Design review of a minibinder against a PqqD family protein

The starting design was an 84-residue minibinder, a strand followed by three helices, modelled against a PqqD family protein from the Bacteroidota/Chlorobiota group. All structures and binding effects described here were computed, not measured.

Target: MRDSNFLEYYPKRVCEFEVNDELVTVLFKKEKLTFVEKTFFKSRASKPHKIDLDEIGSFVWHLCDGKNSVNSIVEKGREHFGEKIEPAEDRLELFLTEMNKNRLIQIFKKVDTKNVIEN

Starting design: DEEFWIEVDFDVDPDKSLPEQFVSVVRAHALLSGLSNEDFEKRLSDNFYEIIEDMAEEVKKDGNEEAKEEFIEFLKEFIEVLQQ

Predicted complex (target, then binder):
């Protein structure tokens, strides 16, 4: 595991999505369009792009609710999919990182609020 | 004790093109599921055709030379991304 802190993070989806036959389709709107893209999408007024998720992706997407840590998602994924999701920690780190880089999810770290009084 | 939350960003690139975004997300999704290269290429192809059809329809609707030139530049960029 390359980043031991990643399991403590909390992913939260920020895009609308559709569910068809229990599979998720993420509705993606790119906030910063290139010059070319702005020209083409101006007349249609923000039609979203679609990204279809399979069974594992849909399962993970539903758990990106800001209330499940990455570790919780790993545990639940292992219970549901077994070896199909292994190596689960590495796969989830890659997937969630890419989703964040593309603004499909936010990722949060809970700061230790333990008492800082040293006296 | 109050809980504080810090947003963690993993090198968000606001200038990333739409083709680059789709390829990176589709690739990560395929790796999450342990899919074959054939399945990944099929997913990528499906997303590519949808984007191209949408853009081609807009060029057809607008019909001006500027829109055609911009569509051509987008296709060139998309080809470059697919060749990585």
């Amino acid at each position: 595991m390359r980043d031991s802190n990643f399991l403590e993070y909390y992913p939260k989806r920020v895009c609308e999505f559709e569910v068809n036959d229990e599979l998720v389709t993420v509705l993606f709107k790119k906030e910063k369009l290139t010059f070319v893209e702005k020209t083409f999408f101006k007349s249609r007024a923000s039609k979203p792009h679609k990204i279809d998720l399979d069974e594992i992706g849909s399962f993970v997407w539903h758990l990106c609710d800001g209330k499940n840590s990455v570790n919780s998602i790993v545990e639940k994924g292992r219970e549901h999919f077994g070896e199909k999701i292994e190596p689960a920690e590495d796969r989830l780190e890659l997937f969630l990182t890419e989703m964040n880089k593309n603004r499909l999810i936010q990722i949060f770290k809970k700061v230790d609020t333990k008492n800082v009084i040293e006296n | 004790d109050e809980e504080f939350w810090i947003e963690v960003d993993f090198d968000v690139d606001p200038d990333k093109s739409l083709p680059e975004q789709f390829v990176s997300v589709v690739r990560a999704h395929a790796l999450l599921s342990g899919l074959s290269n054939e399945d990944f290429e099929k997913r990528l192809s499906d997303n590519f055709y949808e984007i191209i059809e949408d853009m081609a329809e807009e060029v057809k609707k607008d019909g001006n030379e500027e829109a055609k030139e911009e569509f051509i530049e987008f296709l060139k960029e998309f080809i470059e991304v697919l060749q990585q």

The binder's strand paired with the backbone of target Ile107 to Val111. Its first helix lay across target Ile51, Leu53 and Phe95, with polar contacts to target Asp54, while the other two helices met around target Phe40. Below, residues belong to the binder unless identified as the target's.

1. Ser33→Asp/Glu58→Gln changed a serine hydrogen-bonded to target Asp54 and a glutamate touching target Ser43 and Arg44. Predicted binding was greatly reduced from the start, and no reliable complex emerged. Repulsion between Asp33 and target Asp54 is plausible, although the two changes were not separated.

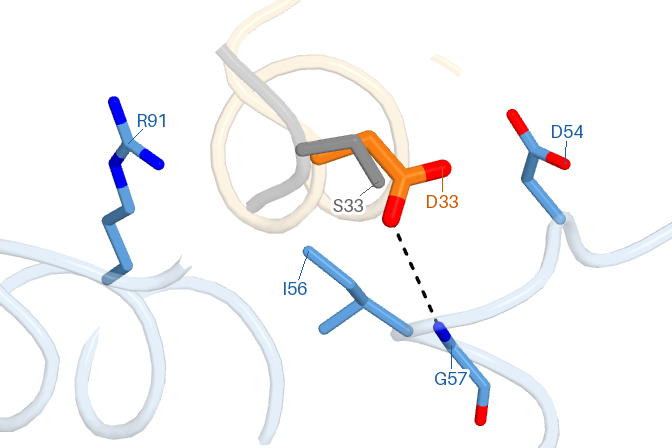
Ser33→Asp is shown with the old side chain gray, the new one orange, and target Asp54, Ile56 and Arg91 blue. In every panel, a dashed line is a polar contact in that particular model; some don't hold up in repeat predictions, and the text doesn't count them.

2. In Glu2→Ile/Val8→Phe/Ala28→Val, Glu2 had made a backbone hydrogen bond to target Thr113, Val8 had met target Tyr9 and Ile107, and Ala28 had rested against target Phe95 and Glu98. The set was predicted to diminish binding sharply. The binder could not be placed with confidence, perhaps because position 8 or 28 lacked room.

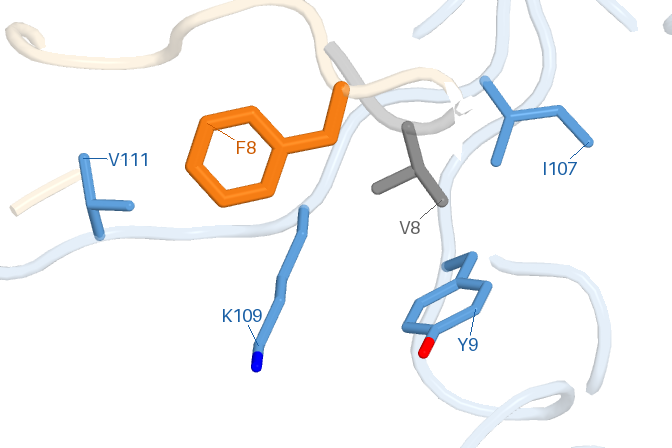
Val8→Phe appears beside target Tyr9, Ile107 and Lys109.

3. Asp11→Gly/Lys16→Arg/Leu82→Ile replaced an aspartate grazing target Lys101, a lysine hydrogen-bonded to target Lys30 and Asn102, and a leucine without lasting target contact. Predicted binding improved, and this became the current lead. Arg16 kept the bond to target Asn102 and added a salt bridge to target Glu98, while Asp13 gained a backbone bond to target Lys101. Arginine's reach and glycine's flexibility may both have helped seat the loop.

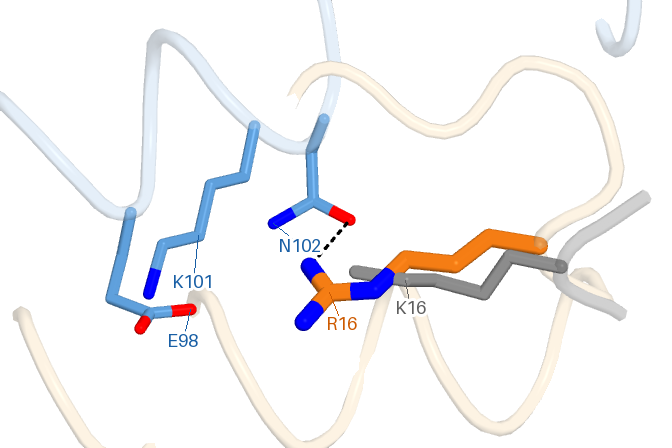
Lys16→Arg is drawn with target Glu98, Lys101 and Asn102.

4. Before Val12→Ile/Ser33→His/Glu66→Tyr, Val12 touched target Asn100 and Arg103, Ser33 bonded to target Asp54, and Glu66 had no regular partner. Predicted binding fell far below that of the current lead. Ile12 kept its contacts, His33 added target Ile56 and Arg91, and Tyr66 reached target Phe40, but Phe22 lost target Phe28 and His49. The larger histidine may have disturbed the first helix.

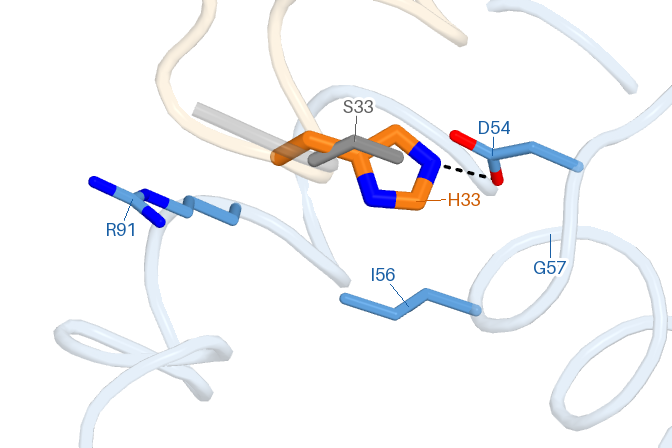
Ser33→His is shown near target Asp54, Ile56 and Arg91.

5. Glu7→Asn/Glu50→Asp/Asn64→Phe altered residues contacting, respectively, target Gln106 and Phe108, target Lys47, and target Phe40. Predicted binding was essentially unchanged, so the current lead stayed. Asn7 retained only target Phe108, and the other two made no lasting contact. The lost interactions may have been minor, or offset by gains such as Leu32 meeting target Val60.

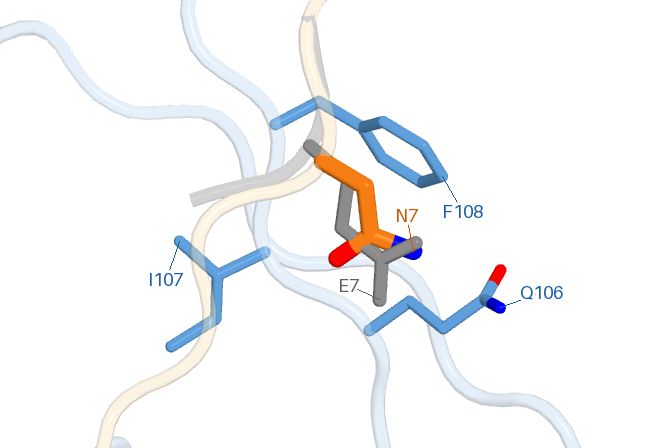
Glu7→Asn appears with target Gln106, Ile107 and Phe108.

6. Ser33→Asn/Met55→Gln changed the serine bonded to target Asp54 and a methionine lying against target Phe41 and Arg44. The pair was predicted to diminish binding. Asn33 preserved the hydrogen bond, but Gln55 only brushed the target. Lost nonpolar packing is one possible cause, and added bulk at position 33 another.

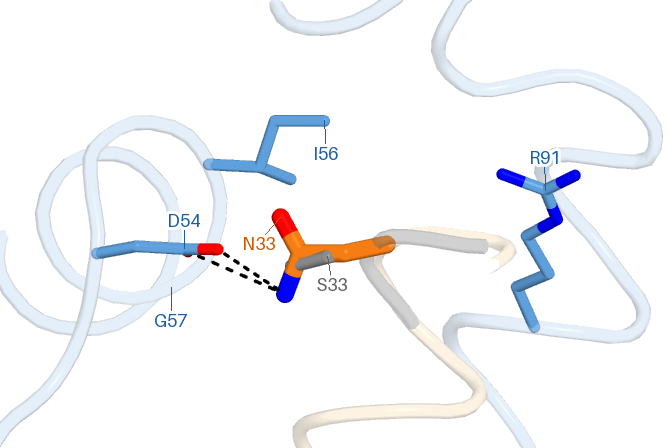
Ser33→Asn is drawn beside target Asp54, Gly57 and Arg91.

7. Glu2→Asp/Asp9→Trp/Ala28→Val involved a backbone contact with target Thr113, a glancing one with target Asn100, and the alanine against target Phe95 and Glu98. Predicted binding dropped steeply, leaving no dependable pose. Ala28→Val was shared with variant 2, which casts suspicion on a branched side chain there without proving it responsible.

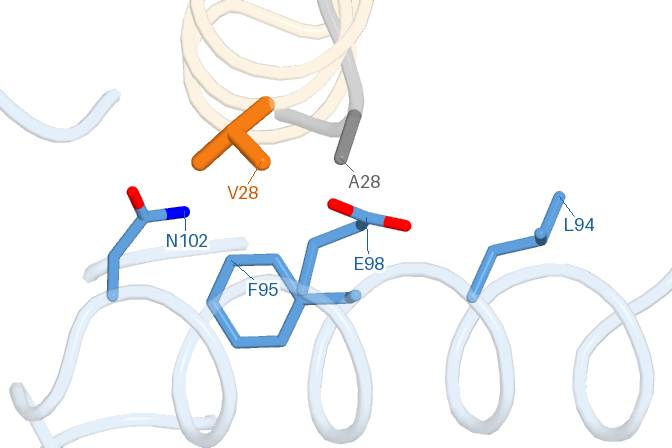
Ala28→Val is shown with target Leu94, Phe95 and Glu98.

8. Ala28→Phe/Val59→Trp put aromatic rings where alanine had met target Phe95 and Glu98 and valine had met target Phe41. A large reduction in predicted binding followed. The complex was too uncertain to yield contacts, but either ring could have overfilled its space.

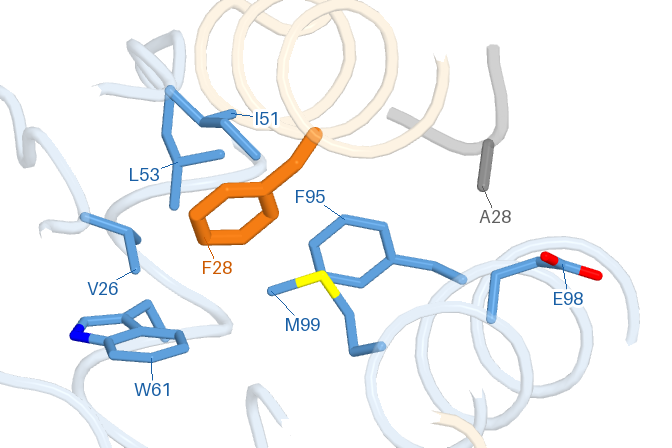
Ala28→Phe, with the variant laid onto the earlier design's pose, appears among target Ile51, Leu53, Phe95 and Met99.

9. Glu70→Ala shortened a third-helix residue that touched target Val36. This single change was predicted to boost binding and was carried forward. Ala70 settled against target Thr39 and Phe40, and Arg16 and Leu18 regained backbone hydrogen bonds to the target. A methyl group probably suited this largely nonpolar patch better than a carboxylate, which is costly to shield from water.

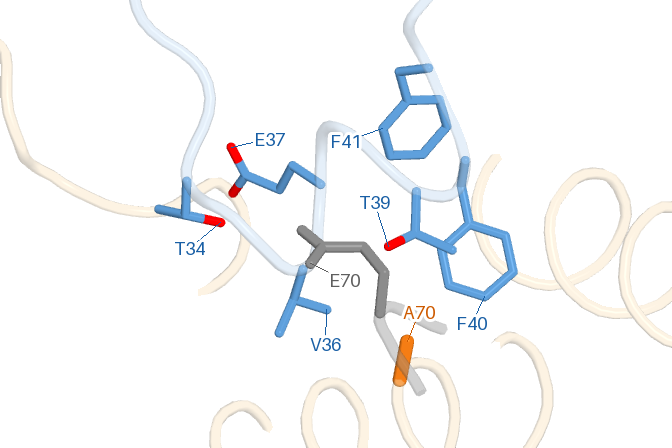
Glu70→Ala is drawn with target Val36, Glu37, Thr39 and Phe40.

10. Phe71→Asp exchanged a ring resting on target Phe40 for a short acid. Predicted binding was much reduced. Asp71 left that phenylalanine and only skimmed target Arg44. The change likely removed important hydrophobic packing, and may also have unsettled the binder's own helices.

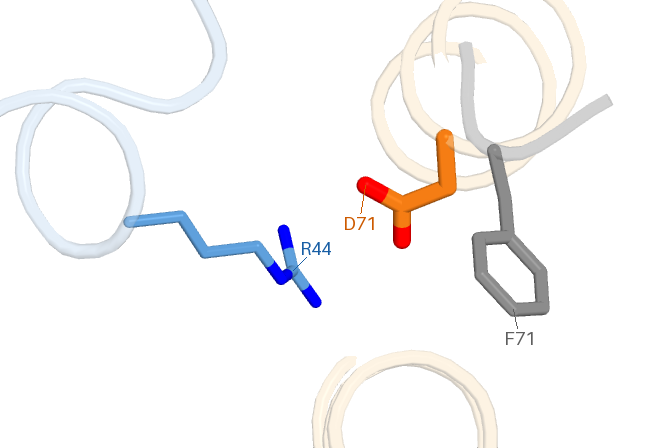
Phe71→Asp is shown near target Arg44, with the old binder laid onto the new pose.

11. Phe10→Gln/Leu32→Asp replaced a ring nestled among target Phe6, Tyr9, Thr97, Asn100 and Ile107, and a leucine surrounded by target Ile56, Arg91, Leu92 and Phe95. The variant was predicted to diminish binding severely. No convincing arrangement was found, as might be expected if polar groups had displaced two hydrophobic anchors.

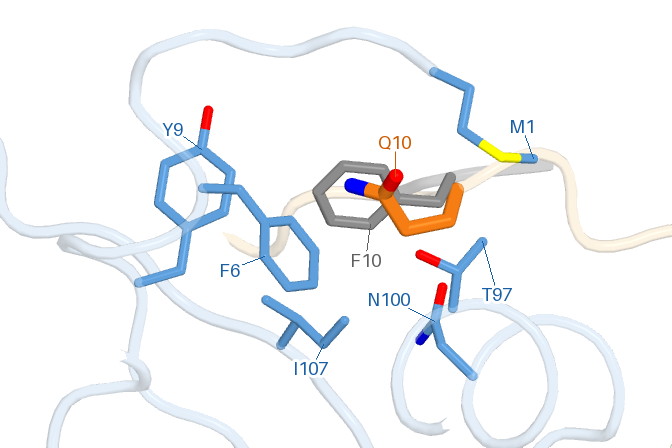
Phe10→Gln appears among target Phe6, Tyr9, Asn100 and Ile107.

12. Glu7→Val/Leu32→Gln/Glu58→Trp changed the same leucine, along with Glu7, which touched target Gln106 and Phe108, and Glu58, which touched target Phe40. Predicted binding declined heavily. Gln32 lost target Ile56 and Leu92, Val7 lost target Gln106, and Trp58 lay on target Thr39 and Phe40. Poorer filling of the leucine's pocket would fit both this result and the previous one.

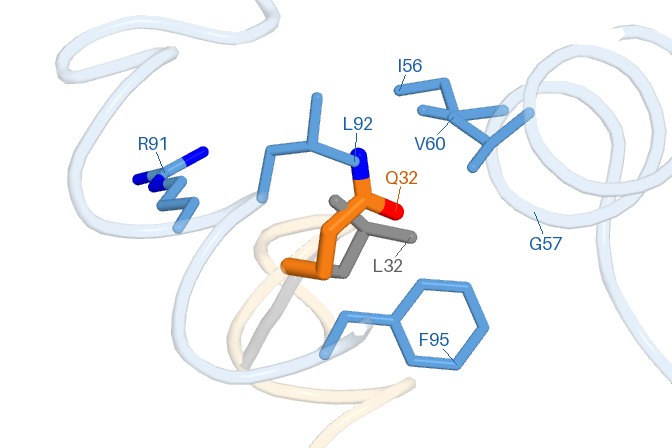
Leu32→Gln is drawn with target Ile56, Arg91, Leu92 and Phe95.

13. Glu50→Ala removed an acid in only marginal contact with target Lys47 and Lys50. Predicted binding was reduced. Ala50 had no steady partner, and binder Asp54 lost its salt bridge to target Lys47. Negative charge near these lysines may help even without close contact, consistent with the tolerance of aspartate in variant 5.

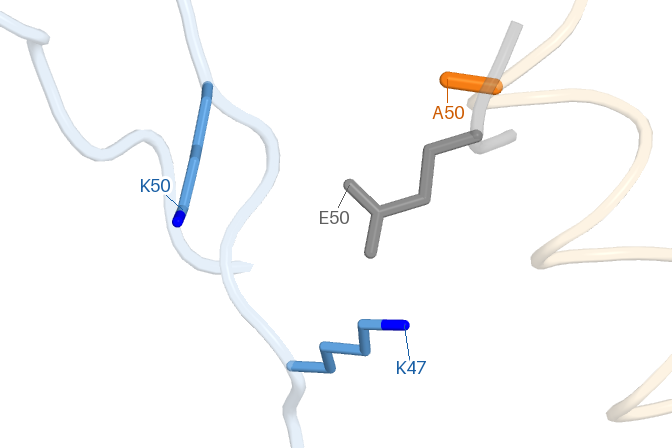
Glu50→Ala is shown beside target Lys47 and Lys50.

14. Gly11→Tyr/Phe71→Ile altered a glycine lightly touching target Asn100 and Lys101 and the ring on target Phe40. Together they were predicted to diminish binding greatly. Ile71 still met target Phe40, while Tyr11 took over Val12's contact with target Arg103, and Phe10 lost target Tyr9. A distorted loop, the missing ring at position 71, or both could account for it.

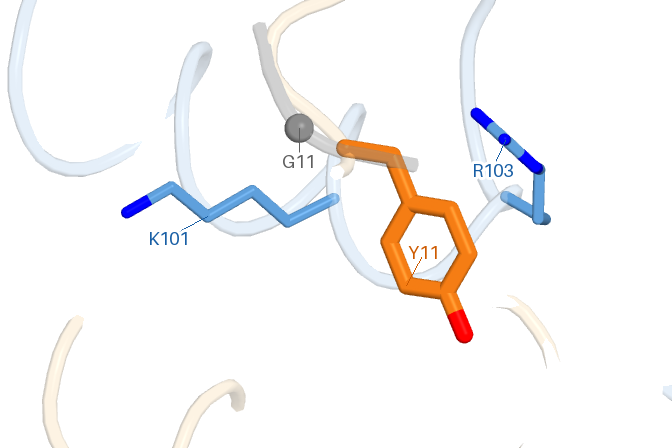
Gly11→Tyr appears with target Lys101 and Arg103.

15. Phe22→Ile/His29→Asn changed two first-helix residues, one against target Phe28, His49 and Ile51, the other against target Leu53, Asp54 and Phe95. Predicted binding improved, making this the current lead. Ile22 kept only target Ile51, and Asn29 preserved the hydrogen bonds to the backbone and side chain of target Asp54. Ser24 gained target Glu98 and Val25 gained target Met99, suggesting that the smaller side chains let the helix seat better.

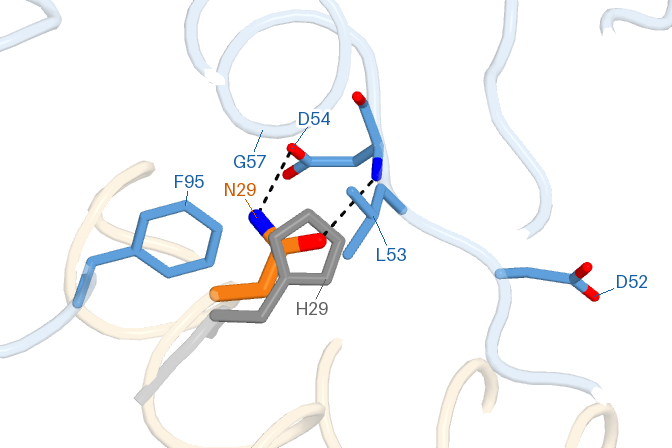
His29→Asn is drawn near target Leu53, Asp54 and Phe95.

16. Met55→Gln, this time alone, replaced a methionine now lying against target Phe40 and Phe41. The loss in predicted binding was large. Gln55 still touched both rings, so the likely problem was chemical: an amide of similar length is a poor substitute for a nonpolar chain on an aromatic surface.

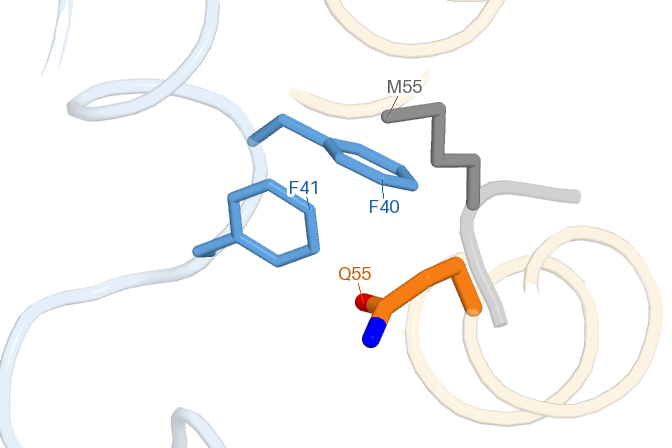
Met55→Gln is shown with target Phe40 and Phe41.

17. Asn47→Arg lengthened a residue hydrogen-bonded to the backbone of target Asp52. The change was predicted to diminish binding. Arg47 bonded instead to the backbone of target Lys50, and Leu18 lost target Phe28 and Lys30. Added positive charge near a target lysine may have been unfavorable, echoing variant 13.

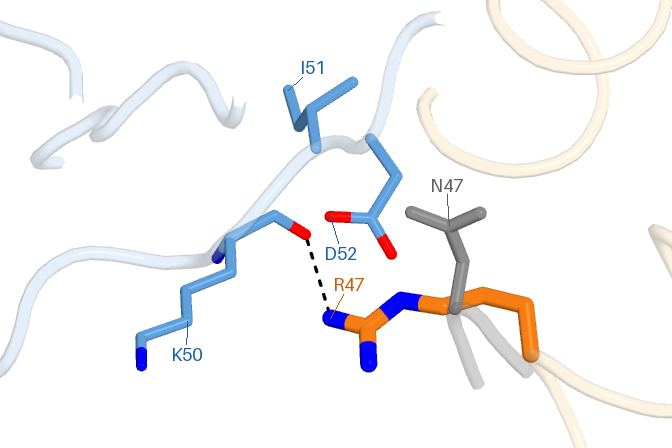
Asn47→Arg appears beside target Lys50, Ile51 and Asp52.

18. In Glu2→Pro/Ile6→Lys/Ser17→Thr, Glu2 by now had no stable contact, Ile6 had paired with target Lys109 and touched target Val111, and Ser17 had grazed target Lys30, Thr34 and Glu37. Predicted binding stayed about level, and the changes were not kept. Lys6 maintained the backbone pairing, while Pro2 and Thr17 made only faint contacts. At position 6 the backbone probably mattered more than the side chain.

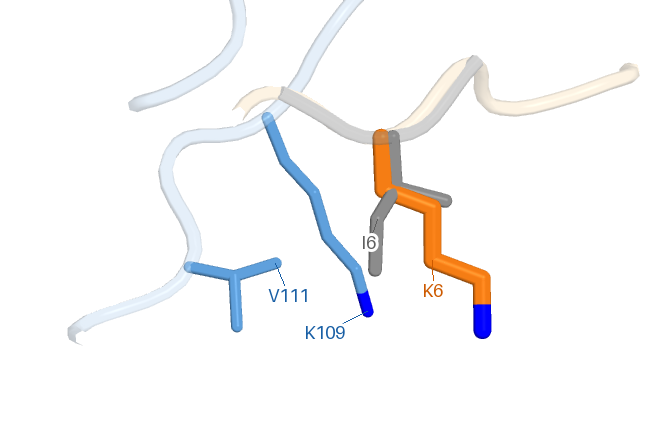
Ile6→Lys is drawn with target Lys109 and Val111.

19. Glu7→His/Leu35→Trp changed a glutamate that bonded to target Gln106 and touched target Phe108, and a leucine just reaching target Asp54. Predicted binding was reduced. His7 kept the packing without the hydrogen bond, Trp35 bonded to target Asp54, and Leu18 lost target Phe28 and Lys30. These mixed shifts do not clearly explain the result.

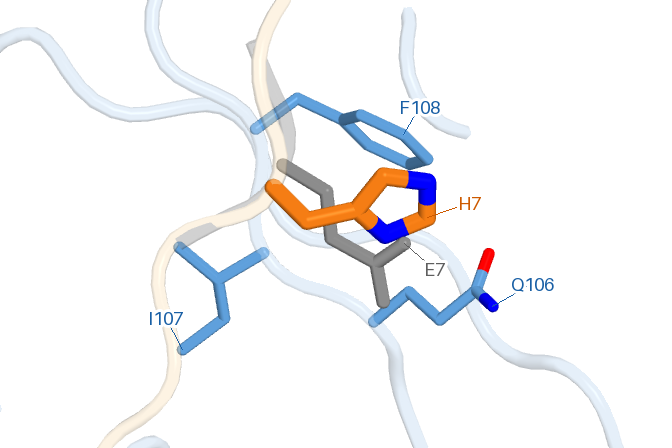
Glu7→His is shown near target Gln106, Ile107 and Phe108.

The best design overall was variant 15, carrying Asp11→Gly/Lys16→Arg/Phe22→Ile/His29→Asn/Glu70→Ala/Leu82→Ile. Its interface was modelled with confidence, and its predicted binding was greatly improved over the start.

Final design: DEEFWIEVDFGVDPDRSLPEQIVSVVRANALLSGLSNEDFEKRLSDNFYEIIEDMAEEVKKDGNEEAKEAFIEFLKEFIEVIQQ

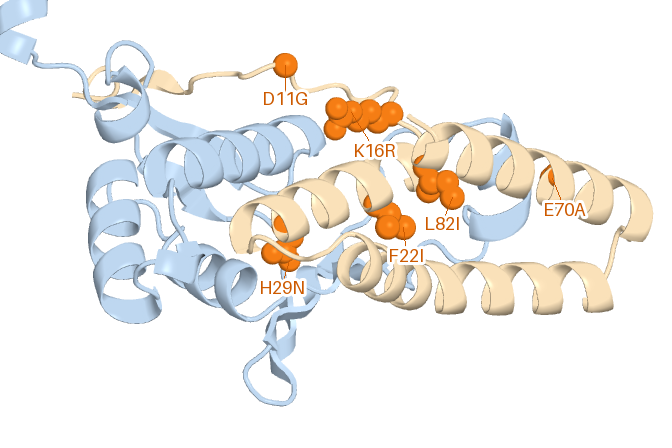
The final complex shows the target in pale blue and the binder in pale orange, with side chains that differ from the start as orange spheres.

The predictions favor a binder that pairs residues 4 to 8 with the target's strand and keeps hydrophobic anchors at Phe10 and Leu32, though neither anchor was changed alone. Around target Phe40 they favor nonpolar side chains, with single changes supporting Met55, Ala70 and Phe71 over polar or acidic alternatives. Near target Lys47 and Lys50, they prefer an acid at position 50 and asparagine over arginine at 47.

On the less direct evidence of combined changes, they favor Gly11 and Arg16 in the loop and compact side chains along the first helix: Ile22 and Ala28 for packing, Asn29 and Ser33 for hydrogen bonds to target Asp54. They argue against enlarging position 28 or 33, and against polar side chains at 10, 32, 55 and 71.